The starting design is an 85-residue minibinder that sits with its second and third helices against cystatin from Colubroidea snakes. All structures and effects on binding described here are a prediction model's presumably reasonable guesses, and none is a measured result.

Target sequence: IPGGLSPRDVTDPDVQEAAAFAVEKYNAGSKNDYYFKERRVVEAQSQVVSGVKYYLMMELLKTTCKKTVGRPKGYQEIQNCNLPPENQQEEITCRFEVWSRPWLPSTSLTK

Starting binder sequence: NENDLPLDMSFEERQIMYRAFGPDPGSLTDEEIVIVLRNAARLLDRLNARGRQNSAEYAIYLDRFLEFSRLLRERRREAARRARQ

Predicted complex (target, then binder):
Amino acid sequence: IPGGLSPRDVTDPDVQEAAAFAVEKYNAGSKNDYYFKERRVVEAQSQVVSGVKYYLMMELLKTTCKKTVGRPKGYQEIQNCNLPPENQQEEITCRFEVWSRPWLPSTSLTK
Amino acid sequence: NENDLPLDMSFEERQIMYRAFGPDPGSLTDEEIVIVLRNAARLLDRLNARGRQNSAEYAIYLDRFLEFSRLLRERRREAARRARQ
């Protein structure tokens, strides 16, 4: 069975890539009319198992950008969205599992 | 080192792996990088199964796997960006 979970520095470029993917997939699957952007990665762990699986705990913030029909916003566009006034801000904490197998056509969100 | 490579790897794939761990890994095509990533992941799985995650071989293969993962992602992103222009 694969080696144990390894704590990861949240600033690690590979962790940041996984976090960006998680934000995009969260928004694509969410029924909320507005985009949620990354506030921060609270905790990251990884596991080598036919590629690398990342376990992320992330804080997300609801933005003022409304989802429209057509091309969904990518991570950079989502992060550029403005926030509402402080007294109206909505924060959520989510856990994500992102399985990076780059030899396949796409990375999987397993949670 | 040859005994650590997957047995179902073709001669051509073995040569690509040797090049990937040589002095000029940037010379590999996207298709060659795909081969490297798939086989490196399999090698890492074998080392994990043997309890070798603290070995120098493991560290080297993992480092290269992550390096090539970043390279391929960058190339794919660049290709997608050009296709939009």

On binder helix 2, Val34, Leu37, Arg38 and Ala41 gather around Trp103 in a target loop. Further along, Leu44, Asp45 and Asn48 meet another target loop at Val48 and Ser50. Helix 3 brings Leu62 and Phe65 against this largely nonpolar surface, while its Arg70 and Arg73 form salt bridges with Asp14 and Glu17 on a target helix. Each mutant is made from and compared with the reference, the best design so far, which is initially the starting design.

Note on N48L: predicted binding goes down. In the reference, Asn48 on binder helix 2 rests against target Pro2 and hydrogen-bonds to the backbone of target Val48. A leucine side chain cannot make that bond, which may explain the loss, although the mutant has no reliable pose to inspect. Asn48 stays.

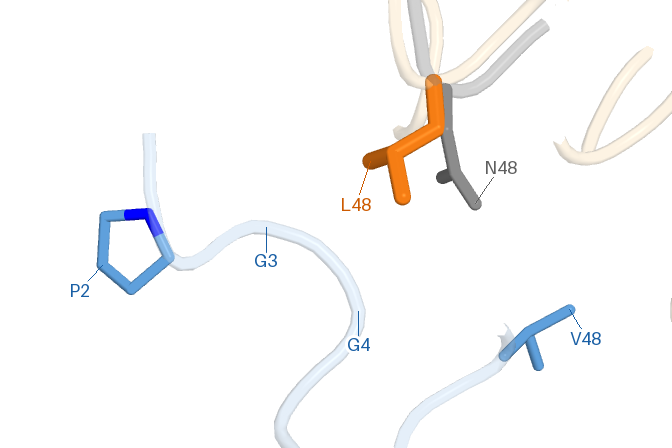
N48L near target Pro2, Gly3, Gly4 and Val48, with the old side chain in gray, the new one in orange and target residues in blue. Here and below, any dashes link polar atoms that lie close in one sampled model; the discussion ignores those that don't recur across predictions.

D45E likely makes for a looser binder than the reference, by the model's estimate. Asp45 on helix 2 lies against target Ser50 and hydrogen-bonds to both its backbone and its side chain. Glutamate keeps the charge, yet the mutant cannot be placed with confidence. Its extra methylene probably pushes the carboxylate past the spot where both bonds can form, so Asp45 is kept.

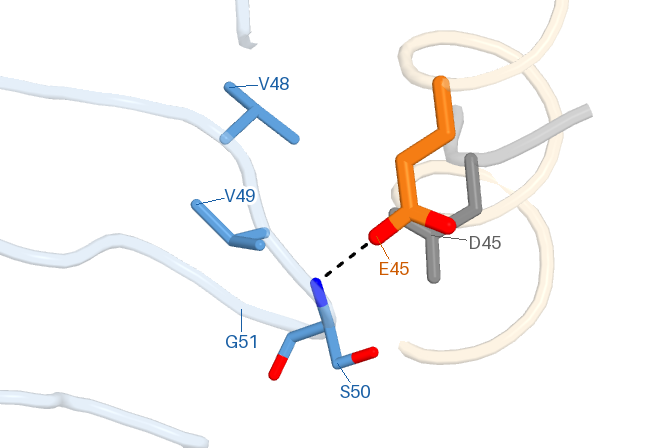
D45E beside target Val48, Val49, Ser50 and Gly51.

After R84E, the computed affinity for the target is about the same. Arg84, at the end of binder helix 3, sits near the similarly charged target Arg71. Glutamate removes that possible repulsion but finds no lasting partner, and binder Asp45 loses its packing against target Ser50. The charge at this end of the binder seems to matter little, and the reference is unchanged.

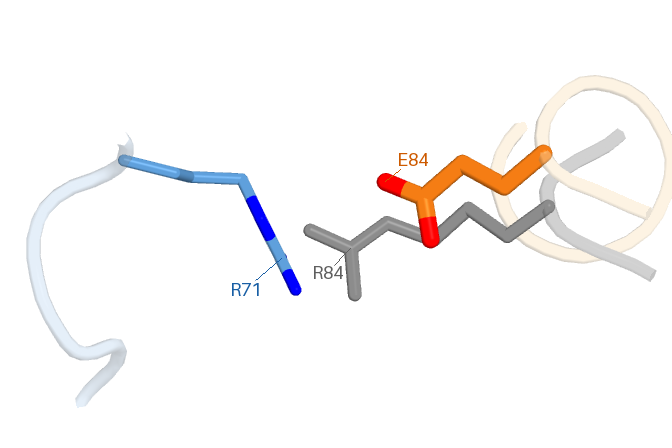
R84E shown with target Arg71.

The model says L62Q weakens the interface with the target. Leu62 on helix 3 makes a hydrophobic contact with target Val48, whereas the glutamine mutant has no dependable pose. A polar amide is presumably a poor cover for a valine side chain, which offers it no hydrogen bond. Leu62 remains.

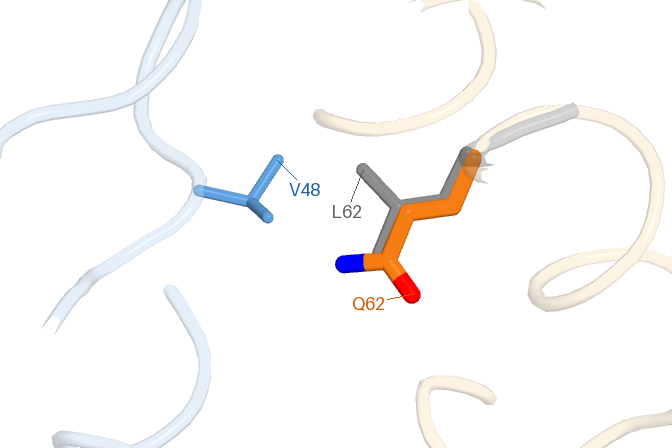
L62Q near target Val48, with the mutant laid onto the earlier design's pose.

With S69F, binding to the target is expected to increase greatly relative to the reference. Ser69 on helix 3 only grazes target Pro102, while phenylalanine packs against Val52, Ser100 and Pro102. The ring appears to fill a space between the target's two loop regions that serine leaves open.

Other contacts shift too. Binder Phe65 and Leu66 pick up target Val48, and binder Arg70 gains a salt bridge to target Asp12. In exchange, binder Leu44 and Asn48 give up their respective packing and hydrogen bond with Val48, and Phe65 leaves target Trp103. The S69F mutant becomes the reference.

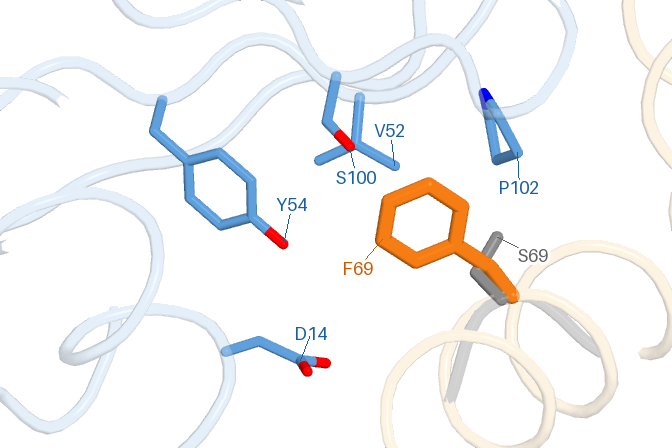
S69F among target Asp14, Val52, Tyr54, Ser100 and Pro102, with the old binder laid onto the new pose.

My guess from the prediction is that A41G weakens binding severely. The methyl group of Ala41 on helix 2 tucks against target Ser50 and Trp103, and without it no convincing complex emerges. Glycine removes that packing and also tends to destabilize helices, so either effect could be responsible. The mutation is dropped.

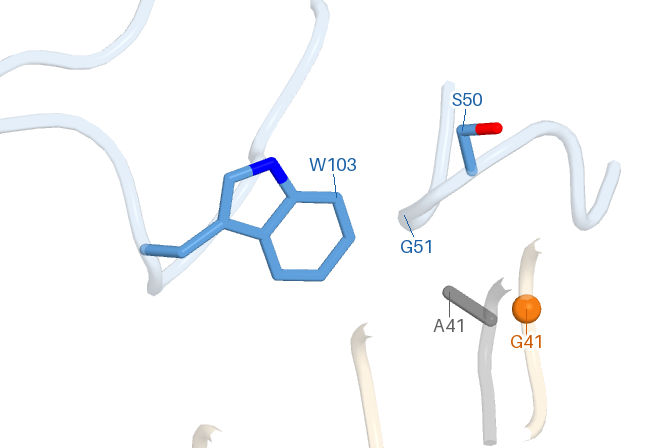
A41G next to target Ser50, Gly51 and Trp103.

Note on L44R: modelled binding goes down sharply. Leu44 on helix 2 now only brushes target Val48, and the arginine mutant has no trustworthy placement. Losing so light a contact hardly explains the size of the drop. The cost may instead come from bringing a long, charged side chain to a hydrophobic edge. Leu44 stays.

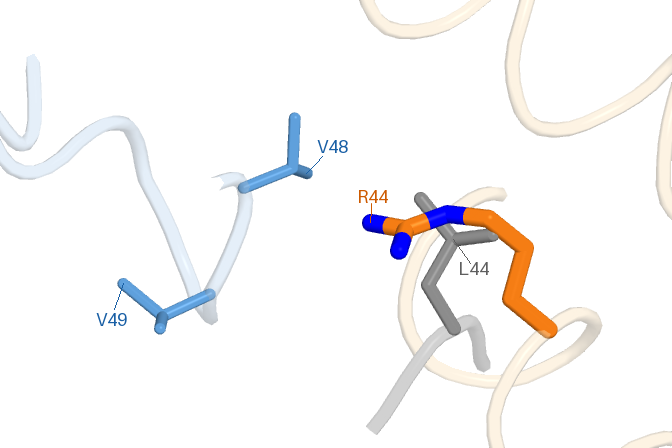
L44R alongside target Val48 and Val49.

F69Y is predicted to make the binder neither tighter nor looser than the reference. Tyrosine keeps the ring's contacts with target Val52, Ser100 and Pro102 and adds hydrogen bonds to target Tyr54 and Ser100. Those bonds may only repay the cost of taking the hydroxyl out of water, which suggests that the ring does most of the work. The reference keeps Phe69.

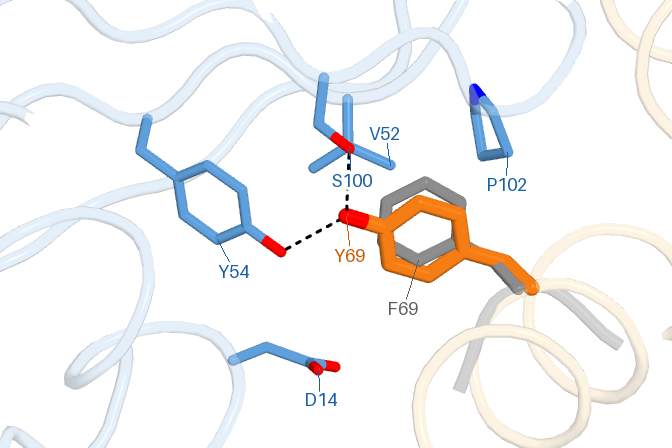
F69Y among target Asp14, Val52, Tyr54, Ser100 and Pro102.

After A41Y, the predicted affinity is much lower. Alanine fits against target Ser50 and Trp103, but with tyrosine the model settles on no clear arrangement, probably because the ring is too large for the gap. Together with the glycine result, this points to a site that needs a side chain but has room for only a small one. Ala41 is retained.

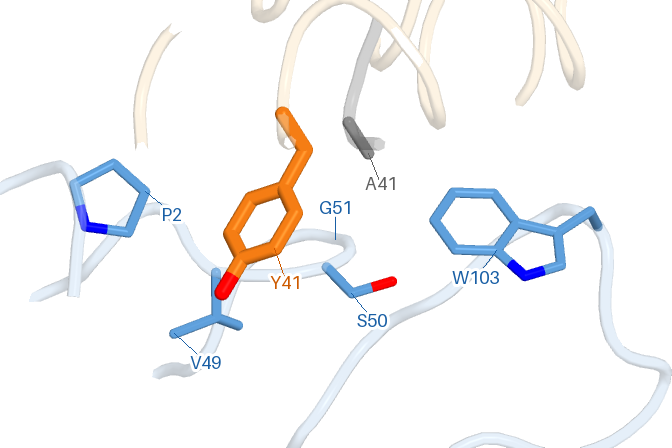
A41Y with target Pro2, Val49, Ser50, Gly51 and Trp103.

The model says F65L greatly weakens the interface. Phe65 on helix 3 spreads over target Val48, Gly51 and Val52, while the mutant's pose is too uncertain to read. Leucine is also hydrophobic, so the missing feature is plausibly the broad, flat ring, which can lie close to the backbone at a glycine. Phe65 stays.

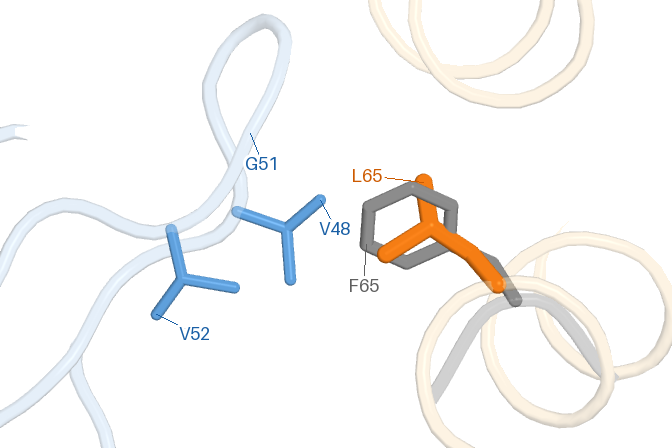
F65L beside target Val48, Gly51 and Val52.

For the R77N mutant, binding is expected to fall far below that of the reference. There, Arg77 on helix 3 lies along target Pro13 and Glu17 and forms salt bridges with both Asp14 and Glu17. No confident complex is found with asparagine, which is short and neutral and presumably cannot span this acidic pair. The mutation is set aside.

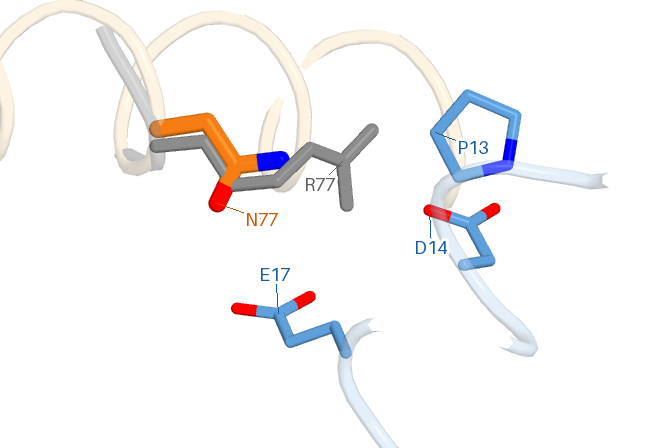
R77N near target Pro13, Asp14 and Glu17, with the mutant laid onto the earlier design's pose.

Going by the model, my guess is that L44M weakens binding. Methionine, like leucine, makes only glancing contact with target Val48, and the differences lie elsewhere. Binder Phe65 regains target Trp103, but binder Asp45 loses its packing and backbone hydrogen bond with target Ser50, and binder Arg70 loses its bridge to target Asp12. Methionine and arginine are both longer than leucine, so extra length here may disturb how the helices seat. Leu44 is kept.

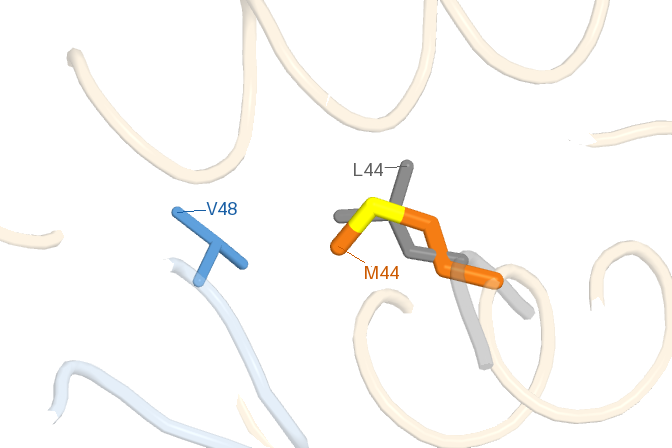
L44M shown with target Val48.

Note on R77I: computed binding goes down steeply. Isoleucine cannot reproduce the arginine's salt bridges to target Asp14 and Glu17, and the mutant is not reliably placed. A nonpolar side chain might in principle suit target Pro13, but it seems no substitute for reach and positive charge. Arg77 remains.

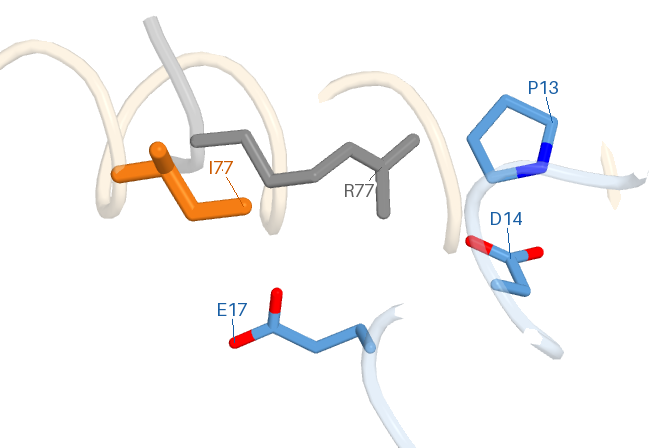
R77I beside target Pro13, Asp14 and Glu17.

L37Q likely gives a much looser binder than the reference, according to the prediction. Leu37 on helix 2 presses against the rings of target Pro102 and Trp103, whereas glutamine leaves the pose unresolved. As at binder position 62, a polar amide appears ill suited to a nonpolar patch. Leu37 stays.

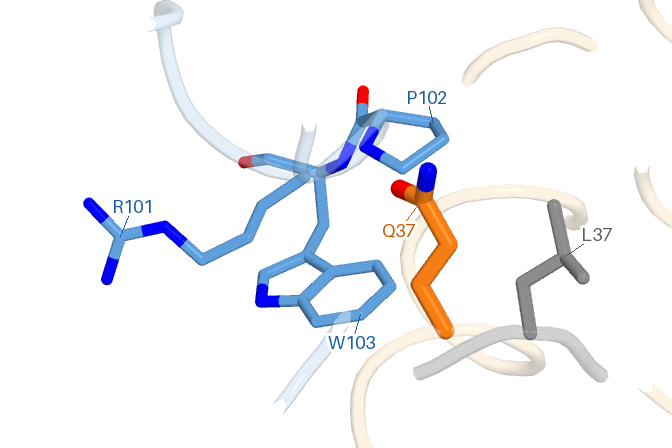
L37Q near target Arg101, Pro102 and Trp103, with the mutant laid onto the earlier design's pose.

After R38H, the modelled affinity for the target is higher. Both arginine and histidine at this helix 2 position lie against target Trp103, and no other contact changes, so the contacts alone do not explain the gain. A compact ring may meet the indole while giving up less flexibility than arginine does. The reference now carries S69F+R38H.

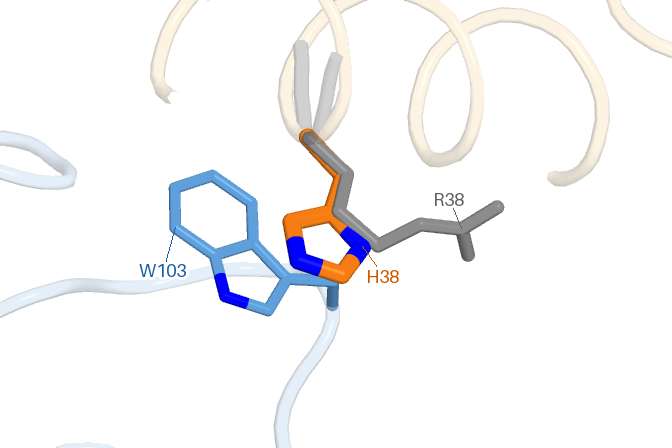
R38H next to target Trp103.

The model says R77Q weakens the interface. Glutamine hydrogen-bonds to target Glu17, but the arginine's salt bridges to Asp14 and Glu17 disappear, as does its packing. Binder Arg73 comes to rest against target Pro13 and Glu17, while binder Leu66 loses target Val48. A neutral hydrogen bond apparently replaces only part of what the charge provides, and the mutation is not kept.

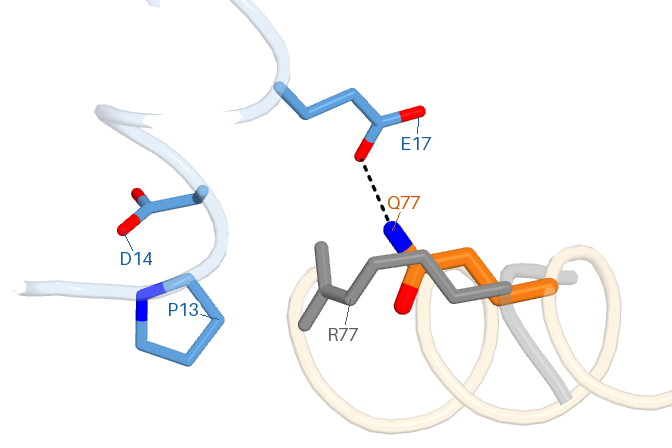
R77Q with target Pro13, Asp14 and Glu17.

With L72I, binding is expected to increase relative to the reference. Leucine and isoleucine at this helix 3 position both contact target Pro102. The difference appears one turn along, where binder Arg76 now packs against Pro102 and hydrogen-bonds to its backbone. The altered branching may let the helix settle more snugly on that loop. The reference becomes S69F+R38H+L72I.

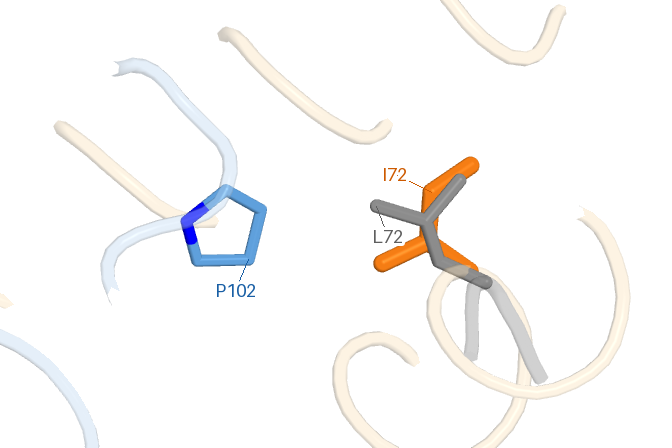
L72I beside target Pro102.

My guess from the model is that R77Q, made on this new reference, weakens binding greatly. Gln77 both touches and hydrogen-bonds to target Glu17, but lacks the arginine's contact with Pro13 and its salt bridges to Asp14 and Glu17. Binder Tyr58 also loses target Pro2. The missing charge is again the probable cause, though the contacts do not clearly show why the penalty is larger here. Arg77 stays.

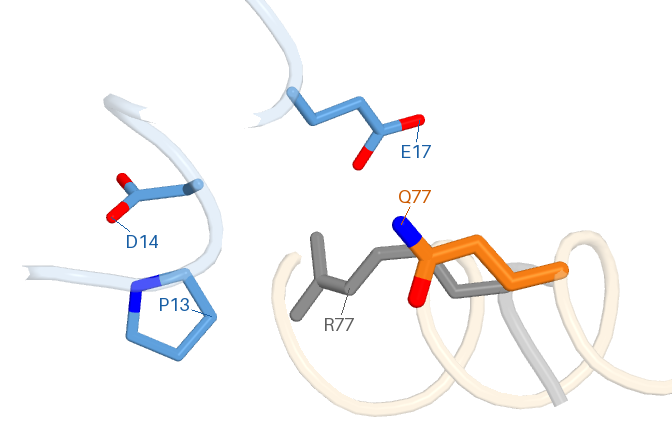
R77Q in the Ile72 background, with target Pro13, Asp14 and Glu17.

Note on F69D: predicted binding goes down by a wide margin. The ring's packing against target Val52, Ser100 and Pro102 is gone, and aspartate puts a negative charge near target Asp14. Binder Arg73 trades its salt bridge with target Glu17 for a hydrogen bond to Ser100, and binder Tyr58 comes off target Pro2. Lost packing and charge repulsion probably both contribute. Phe69 is retained.

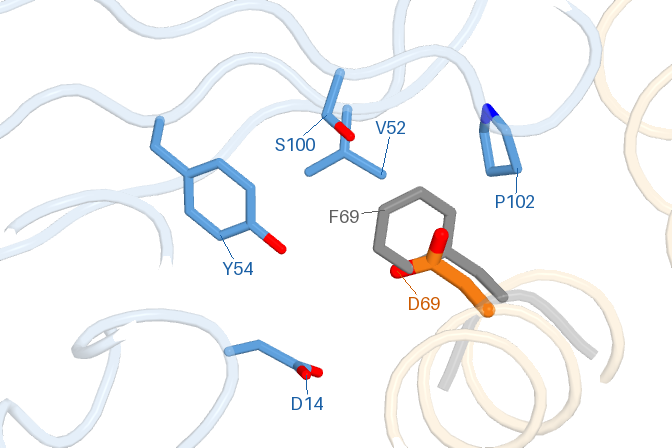
F69D among target Asp14, Val52, Tyr54, Ser100 and Pro102.

The best design overall is S69F+R38H+L72I. Its interface is modelled with confidence, and it is predicted to bind far better than the starting design.

Final binder sequence: NENDLPLDMSFEERQIMYRAFGPDPGSLTDEEIVIVLHNAARLLDRLNARGRQNSAEYAIYLDRFLEFFRLIRERRREAARRARQ

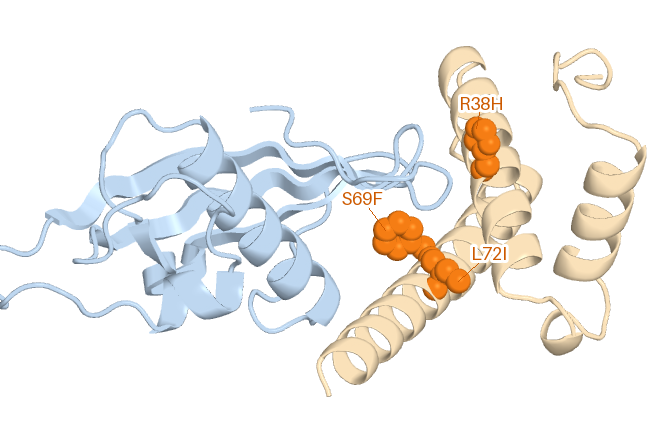
The final complex, with the target in pale blue, the binder in pale orange and the side chains that differ from the start as orange spheres.

Against this cystatin, the predictions favor a binder that covers the nonpolar loops with closely fitting side chains. The largest gain comes with an aromatic ring at binder position 69, facing target Val52, Ser100 and Pro102, where phenylalanine and tyrosine do about equally well. Binder Phe65 and Leu62 cover the region around target Val48. Around target Pro102 and Trp103, the preferred binder residues are a hydrophobic Leu37, a small Ala41, histidine over arginine at 38 and isoleucine over leucine at 72.

The favored polar contacts appear to depend on length as well as charge. Binder Asp45 suits target Ser50 better than glutamate does. The target's acidic Asp12, Asp14 and Glu17 are met by binder Arg70, Arg73 and Arg77, and every neutral replacement tried at 77 lowers predicted binding.

The predictions argue against glutamine at binder positions 37 and 62, glycine or a bulky ring at 41, longer side chains at 44, leucine at 48 or 65, and a negative charge at 69.